# Mutating a minibinder against a Sordariomycetes protein

The target was a phospholipase/carboxylesterase/thioesterase domain-containing protein from Sordariomycetes, or possibly one domain of it.

Target sequence: MTTADPAEQGFGNSHIVEPRAGHPHTHTAILLHGRGSTGEEFSEELFEMFLSQVEGVDNPGDPRTTLADKLPTWRWVFPSSACTWNTTFEEWVPAWFEAYSLADPTSRQDLQPPGLRASAGPVDNADGAASRLVLGGISLGGATALWTLLGTNRPERPLGGFVVVSSWLPFANDVEKHLGRLGDGGGSDVHHFVLEMTEPLRLHIRHQQQQQQQQHQQYDKKPPSVLDTLIFGAHGRDDAFVDIELGRHAQQVLTGVGLTVQWHEYEGAEQEGHWIKEPEEMDDLKAFFDAVERRTL

Starting binder sequence: MSKEDRKQLEQFYMLLIIFLLILLVNGEISIEEFKDIVDDFSELFEEMIKNDDDKDDIIEKAHERFKERLKEIFS

Structure prediction before any mutation:
Amino acid sequence: MTTADPAEQGFGNSHIVEPRAGHPHTHTAILLHGRGSTGEEFSEELFEMFLSQVEGVDNPGDPRTTLADKLPTWRWVFPSSACTWNTTFEEWVPAWFEAYSLADPTSRQDLQPPGLRASAGPVDNADGAASRLVLGGISLGGATALWTLLGTNRPERPLGGFVVVSSWLPFANDVEKHLGRLGDGGGSDVHHFVLEMTEPLRLHIRHQQQQQQQQHQQYDKKPPSVLDTLIFGAHGRDDAFVDIELGRHAQQVLTGVGLTVQWHEYEGAEQEGHWIKEPEEMDDLKAFFDAVERRTL
Amino acid sequence: MSKEDRKQLEQFYMLLIIFLLILLVNGEISIEEFKDIVDDFSELFEEMIKNDDDKDDIIEKAHERFKERLKEIFS
Repeated sequence: MTTADPAEQGFGNSHIVEPRAGHPHTHTAILLHGRGSTGEEFSEELFEMFLSQVEGVDNPGDPRTTLADKLPTWRWVFPSSACTWNTTFEEWVPAWFEAYSLADPTSRQDLQPPGLRASAGPVDNADGAASRLVLGGISLGGATALWTLLGTNRPERPLGGFVVVSSWLPFANDVEKHLGRLGDGGGSDVHHFVLEMTEPLRLHIRHQQQQQQQQHQQYDKKPPSVLDTLIFGAHGRDDAFVDIELGRHAQQVLTGVGLTVQWHEYEGAEQEGHWIKEPEEMDDLKAFFDAVERRTL
Repeated sequence: MSKEDRKQLEQFYMLLIIFLLILLVNGEISIEEFKDIVDDFSELFEEMIKNDDDKDDIIEKAHERFKERLKEIFS
């Protein structure tokens, strides 16, 4: 574990853990670190945590197992970023203005995608199908993942799963205020960011509400939606770094958006409660990944 | 560079990751492309910071590189 000054830390490379040898690649997890860490460090820390041994399934002398051992068809992707703990919504605003043009379709007119890649093969491999992806993270990495979810341009495409641990939702109050609304949200740059990033999702929610009002009850199934994404949310009640009320508020906002969050609270995790609780949370995560697998089999 | 400039670069980088993740989960880029682009930006930022380049120059270069990578993928 490094505590180096952020100015001395590199941005790092992404770290990938391949499926176990001899197993097909069926699913992919993309997990974002926090705490001034790296993708490699997060991978090492996560895969040193053990699941409970199950009597009648595991023998007492057997080696203890990790998530990677028990999910051998999963590819695990750990992007690296230079994360800090001292981020407020005001500190994001200058960075947002610098990055906004990258997301704006108008600024990318000469790069206009055809909706789907014209040269892409069928989206049937484990990395190319959103239903076979789990996106998630811890702490600041969880906040990053949350905004990836809320900022989707394809709200008709559910993810296979989403995991957020010991985290918060930046600008949660603004998301809550603007959910399902269009137009006059005020003049602040934060309001502009929230409105622009969440517009596809907000329009999707309104369309679903209008469909429910029309009561078109045919024998056909309801269309897929990002709102169908399985979500694992967890937080330590004794978390000394991110107050659990911030995690609870994020969960409430997600529920208000129409997402269903499987919410877990733990106590006694390492790092003053700001970490994954072994073995209870690991067991619950395994069960969550199993549920993701069952939906795609 | 200053601590404040480094913090702003870190926040910009994080937003860049969010945009790439949105493309990834939407099926617009592959995991291999995502990794290659992220690694490219990591190396770019580390090199320019090591060379004591200005924050605004690094961000400008990142904009150029992002457009180049997307053009390669979507062309």

All structures and changes in binding described here were computed, and none was measured.

1. Taken as a whole, the F19->L + L21->M + D39->Q variant was predicted to bind far less tightly than the starting binder, which remained the template for further mutation. In the binder's first helix, F19 had rested against target A99 and A103, and L21 against target L32 and T148. The variant sat differently, with L19 against target F193 and M197 and M21 against target W96. In the second helix, D39 had touched target N13, whereas Q39 had no lasting partner. The original hydrophobic shapes may have helped to seat the binder, although no single mutation could be blamed.

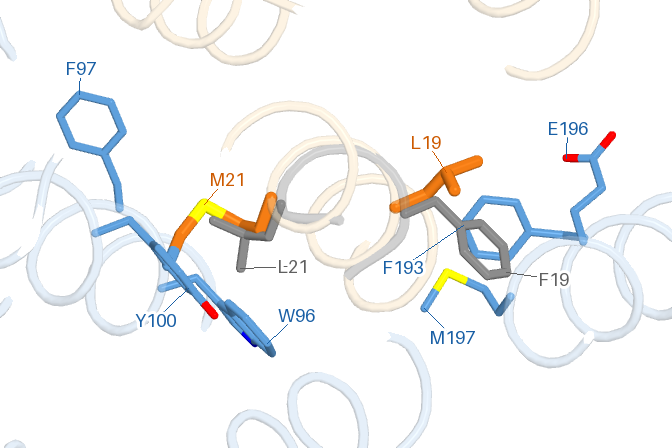
F19->L + L21->M near target W96, F193 and M197, with the old binder laid onto the new pose, old side chains in gray, new ones in orange and target residues in blue. In every panel, a dashed line is a polar contact in that particular model; the text counts only contacts that most of the models share.

2. Within the binder, the E32->D + F66->V + K71->L change left predicted affinity about the same, and the template was kept. D32 in the second helix retained the salt bridge to target R75, along with the like charge of target D127 nearby. In the third helix, V66 still met target L102 and L71 still met target L111. Each position kept its partners, which probably explains why smaller side chains were tolerated.

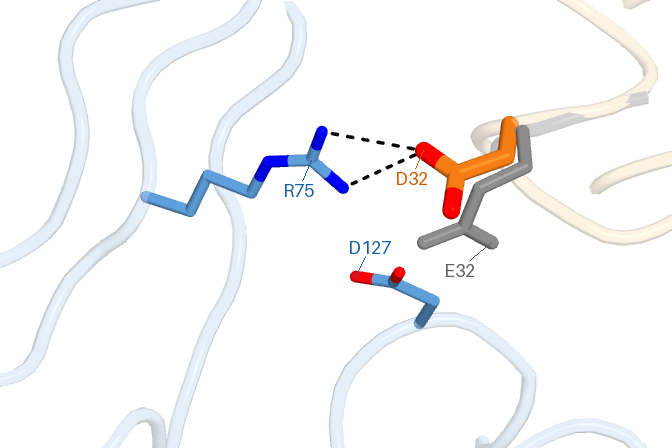
Binder mutation E32->D beside target R75 and D127.

3. The modelled interaction made by the K3->R + I18->V + N26->Y variant lost a great deal of strength against the template, and the design was dropped. All of these mutations lay in the first helix, where position 3 made no persistent contact in either form. Binder position 18 exchanged target T144 for W147. N26 had hydrogen-bonded to target T152 and, through its backbone, to R157; Y26 merely leaned on target R154 and R157. The binder also shifted, and its K7 lost a salt bridge to target E91. Lost hydrogen bonds and a shorter side chain at 18 were both plausible causes.

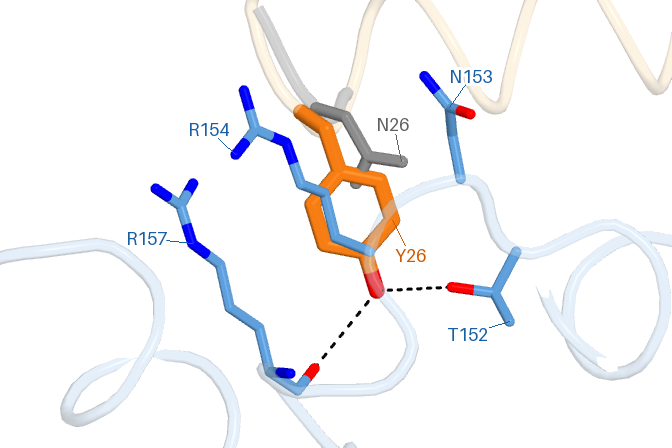
N26->Y among target T152, N153, R154 and R157, with the old binder laid onto the new pose.

4. The Q11->L + L24->T + E28->D variant was a stronger predicted binder than the template and took its place. In the first helix, Q11 had only grazed the target, whereas L11 settled against target W92, whose broad aromatic ring suits a nonpolar neighbor. T24 gave up most of the contact that L24 had made with target I30, and D28 in the following loop kept the salt bridge to target R154. Leucine at 11 seemed the likeliest source of the gain, but it was not tested alone.

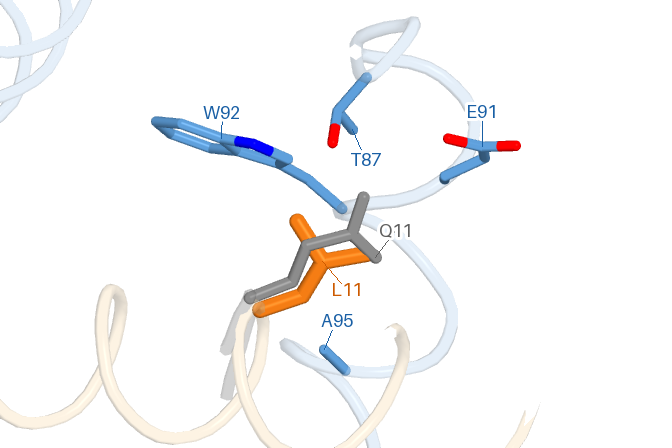
Q11->L with target T87, E91, W92 and A95.

5. Introduced into the binder, M14->F + F34->M + D39->L gave a predicted affinity that was severely compromised, so design 4 remained the template. There, M14 in the first helix had touched target C83, while F34 and D39 in the second had touched target P79 and N13, respectively. The variant could not be placed reliably on the target, leaving no new contacts to explain the loss. A rigid ring may have fitted poorly where flexible methionine had been, but that is conjecture.

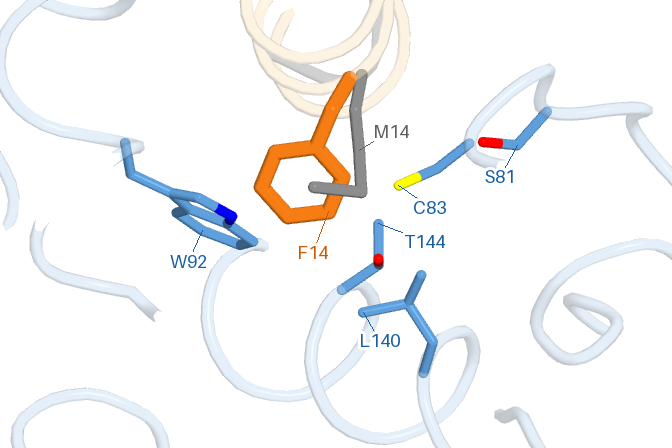
M14->F near target C83, W92, L140 and T144, with the variant laid onto the earlier design's pose.

6. The N26->E + K35->V variant was expected to bind more tightly than the template, and both mutations were carried forward. At the end of the first helix, E26 kept the asparagine's hydrogen bonds to target T152 and R157. It also bonded to the backbone of target N153 and R154 and formed a salt bridge with R154. In the second helix, V35 touched target I16, as K35 had. A longer, negatively charged side chain suits a loop offering backbone amides and an arginine, so E26 probably contributed, although the valine may also have helped.

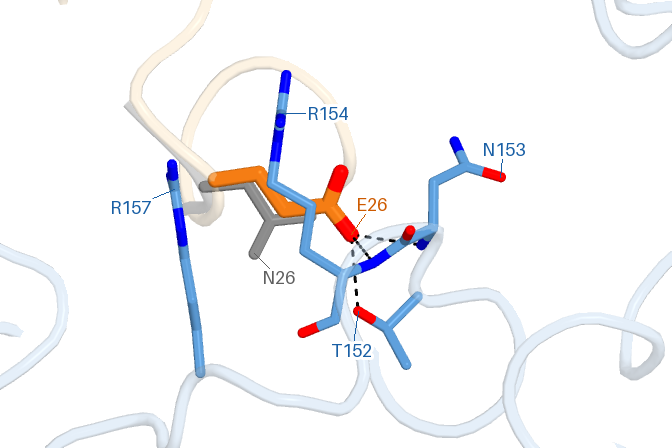
N26->E beside target T152, N153, R154 and R157.

7. The E33->D + F66->W change did not appreciably alter the binder's computed affinity, and design 6 stayed as the template. Shortening the acid at 33 in the second helix removed its salt bridge to target R117. In the third helix, W66 stayed against target L102 and added a hydrogen bond to its backbone. Either the salt bridge mattered little or the tryptophan made up for its loss.

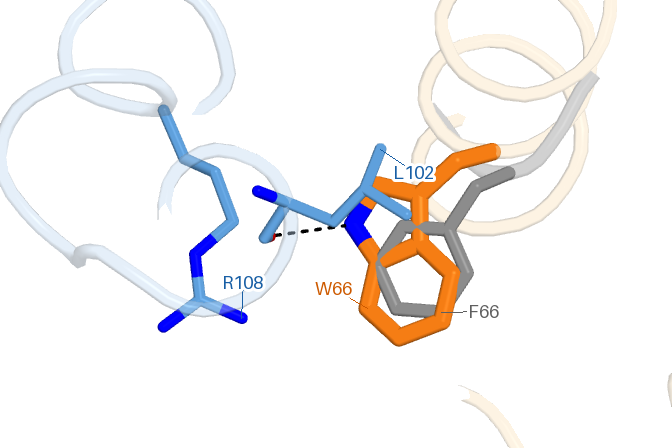
F66->W with target L102 and R108.

8. The interaction predicted for the E10->D + I73->P variant kept roughly the strength of the template, which was retained. In the first helix, E10 had lain against target A82, C83 and W85 and hydrogen-bonded to T84. D10 still touched the alanine and cysteine but bonded to W85 instead, apparently a fair exchange. Binder I73 had only brushed target R117, and P73 made no lasting contact. Proline usually disrupts a helix, but may have cost little so near the end of the chain.

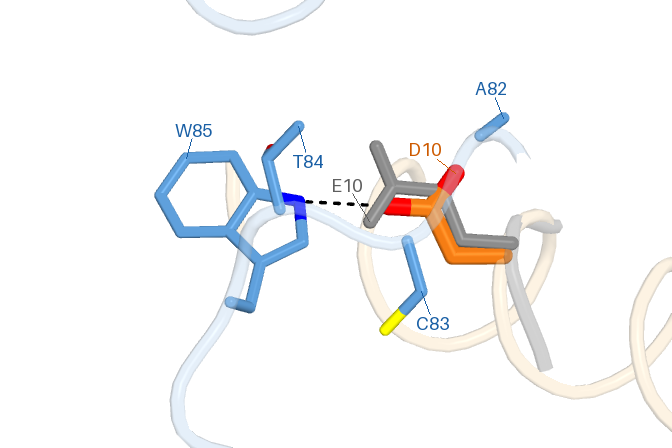
E10->D alongside target A82, C83, T84 and W85.

9. The Q8->N + E26->H variant was modelled as a weaker binder than the template and was set aside. In the first helix, Q8 had hydrogen-bonded to the backbone of target E91 and A95, contacts that the shorter N8 did not sustain. H26 kept the bonds to target T152 and R157 but lost the R154 salt bridge and the bonds to the N153 and R154 backbone. The binder also moved on the target. This fitted a preference for glutamate at 26, although the losses at 8 could have mattered too.

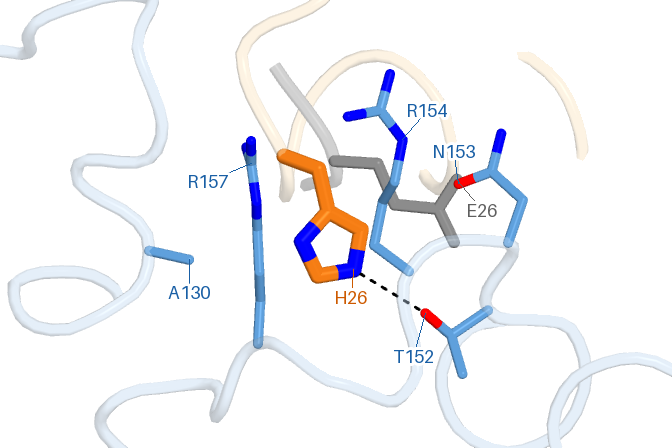
E26->H near target T152, N153, R154 and R157.

10. Introducing L11->Y + L21->Y + I31->V sharply reduced the expected affinity, and the template stood. Binder Y11 remained against target W92 and exchanged E91 for A95. Y21 kept target I30, L32 and T148 but exchanged L135 for P79, while V31 in the second helix retained target T28 and I30. These modest changes did not explain so large a loss. One possibility is that tyrosine's bulk and hydroxyl group were costly in mostly nonpolar sites that had accommodated leucine.

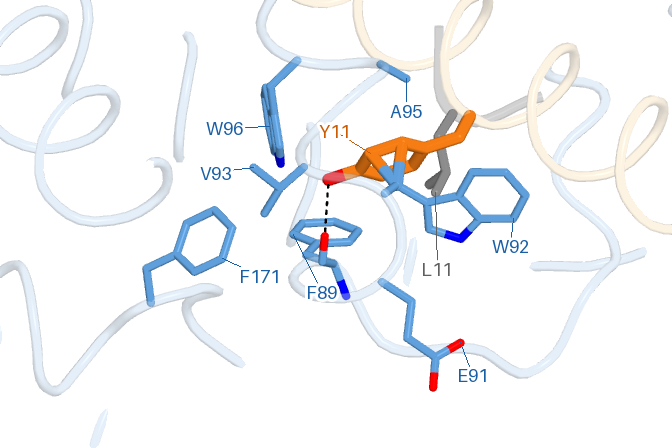
L11->Y among target E91, W92, A95 and W96.

11. Taken together, R6->Y + V25->M + F45->M were predicted to make the binder hold less tightly than the template, and were not kept. In the first helix, Y6 traded a hydrogen bond to the backbone of target Q9 for one to P6. V25 had touched target L133 and L159, whereas M25 left L133 and spread across L135, T148, L149, T152 and L159. In the second helix, M45 still met target F11, but without an aromatic ring of its own. Crowding at 25 or poorer packing at 45 might have contributed; a wider set of neighbors did not ensure a better design.

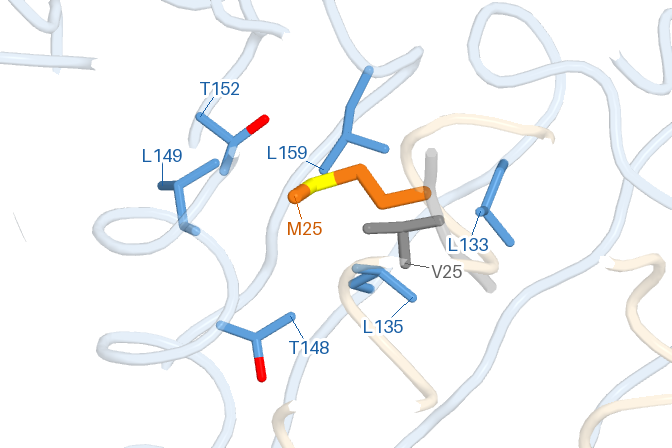
V25->M with target L133, L135, T148, L149, T152 and L159.

12. Within the binder, the I18->T + E26->Q + E33->Y change decreased predicted affinity, leaving the template in place. I18 had nestled against target T144 and W147, while the smaller, polar T18 scarcely reached the target. Q26 kept hydrogen bonds to target N153 and R157 but lost the T152 bond and the R154 salt bridge. Y33 lost the salt bridge to target R117. Since design 7 had lost that last interaction without evident harm, positions 18 and 26 were the stronger suspects.

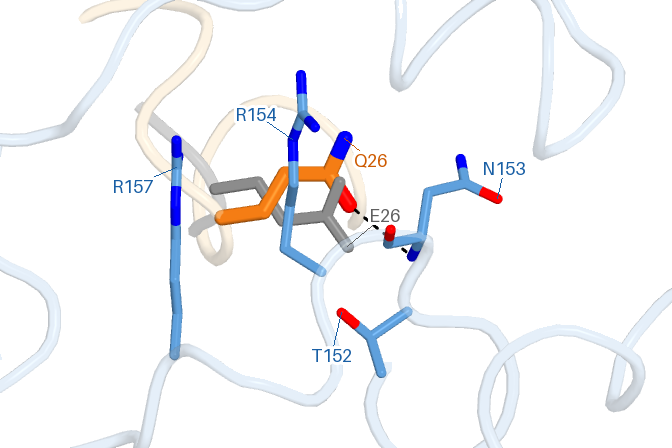
E26->Q next to target T152, N153, R154 and R157.

13. The computed interaction of the L11->M + I17->M variant was about as strong as that of the template, which was not replaced. Binder M11 preserved the contact with target W92, consistent with that site accepting a nonpolar side chain of moderate size. Further along the first helix, I17 had only skimmed target T144, whereas M17 reached target P79. Any benefit may have been offset elsewhere, since binder R6 lost its bond to target Q9 and L21 lost touch with target L135.

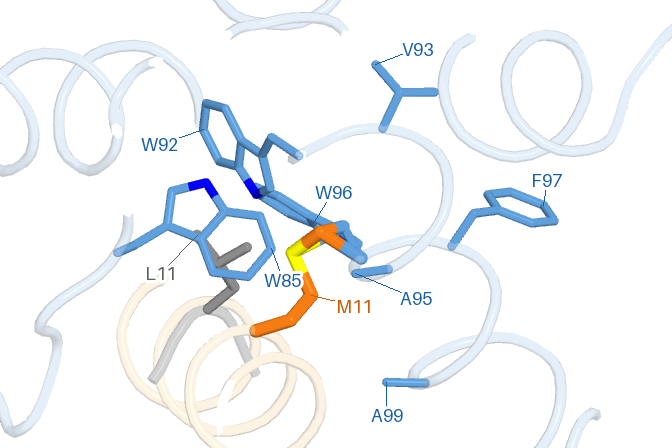
L11->M near target W85, W92, A95 and W96.

14. The K7->R + F45->W + L70->F variant was a weaker binder than the template in the prediction, and was not adopted. In the first helix, R7 kept the salt bridge to target E91 but lacked the lysine's contact with W85. Binder W45 stayed against target F11, and in the third helix F70 met target R108, where L70 had hardly reached L111. Binder Y13 lost its own contact with target F11, and R6 its bond to target Q9. The larger ring at 45 may have disturbed this patch, though its effect was not isolated.

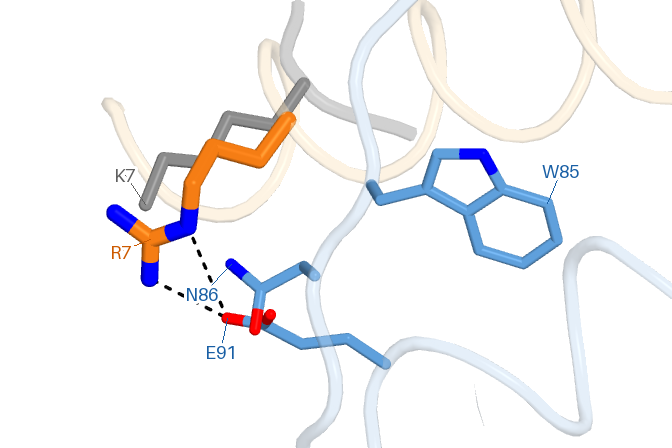
K7->R beside target W85, N86 and E91.

The best design overall was design 6, which carried Q11->L + L24->T + N26->E + E28->D + K35->V. It was predicted to bind far better than the starting binder, and its interface was modelled with confidence.

Final binder sequence: MSKEDRKQLELFYMLLIIFLLILTVEGDISIEEFVDIVDDFSELFEEMIKNDDDKDDIIEKAHERFKERLKEIFS

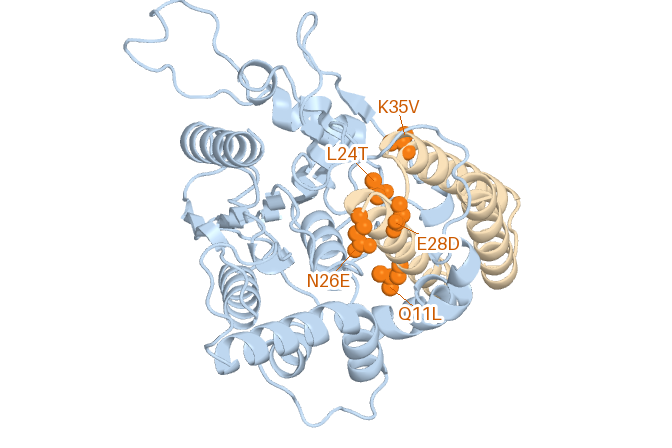
The whole final complex, with the target in pale blue, the binder in pale orange and the side chains that differ from the start as orange spheres.

The predictions favored a binder whose first helix presented a long hydrophobic face. Binder L11, M14 and L15 gathered around target W92, I18 met target T144 and W147, F19 met target A99 and A103, and L21 and V25 reached the patch containing target I30, L32, L133 and L135. Leucine or methionine served at 11. At the end of that helix, the favored design placed glutamate at 26 and another acid at 28 against target R154 and its loop. The second helix added F45 against target F11 and V35 against target I16, while position 66 in the third accepted hydrophobic side chains of quite different sizes against target L102.

The predictions disfavored designs that shrank binder I18, replaced L21, D39 or F45, put tyrosine at 11, or exchanged E26 for histidine or glutamine. Because each of these mutations came with others, the cautions are inferences, best supported where different replacements at one position accompanied a predicted loss.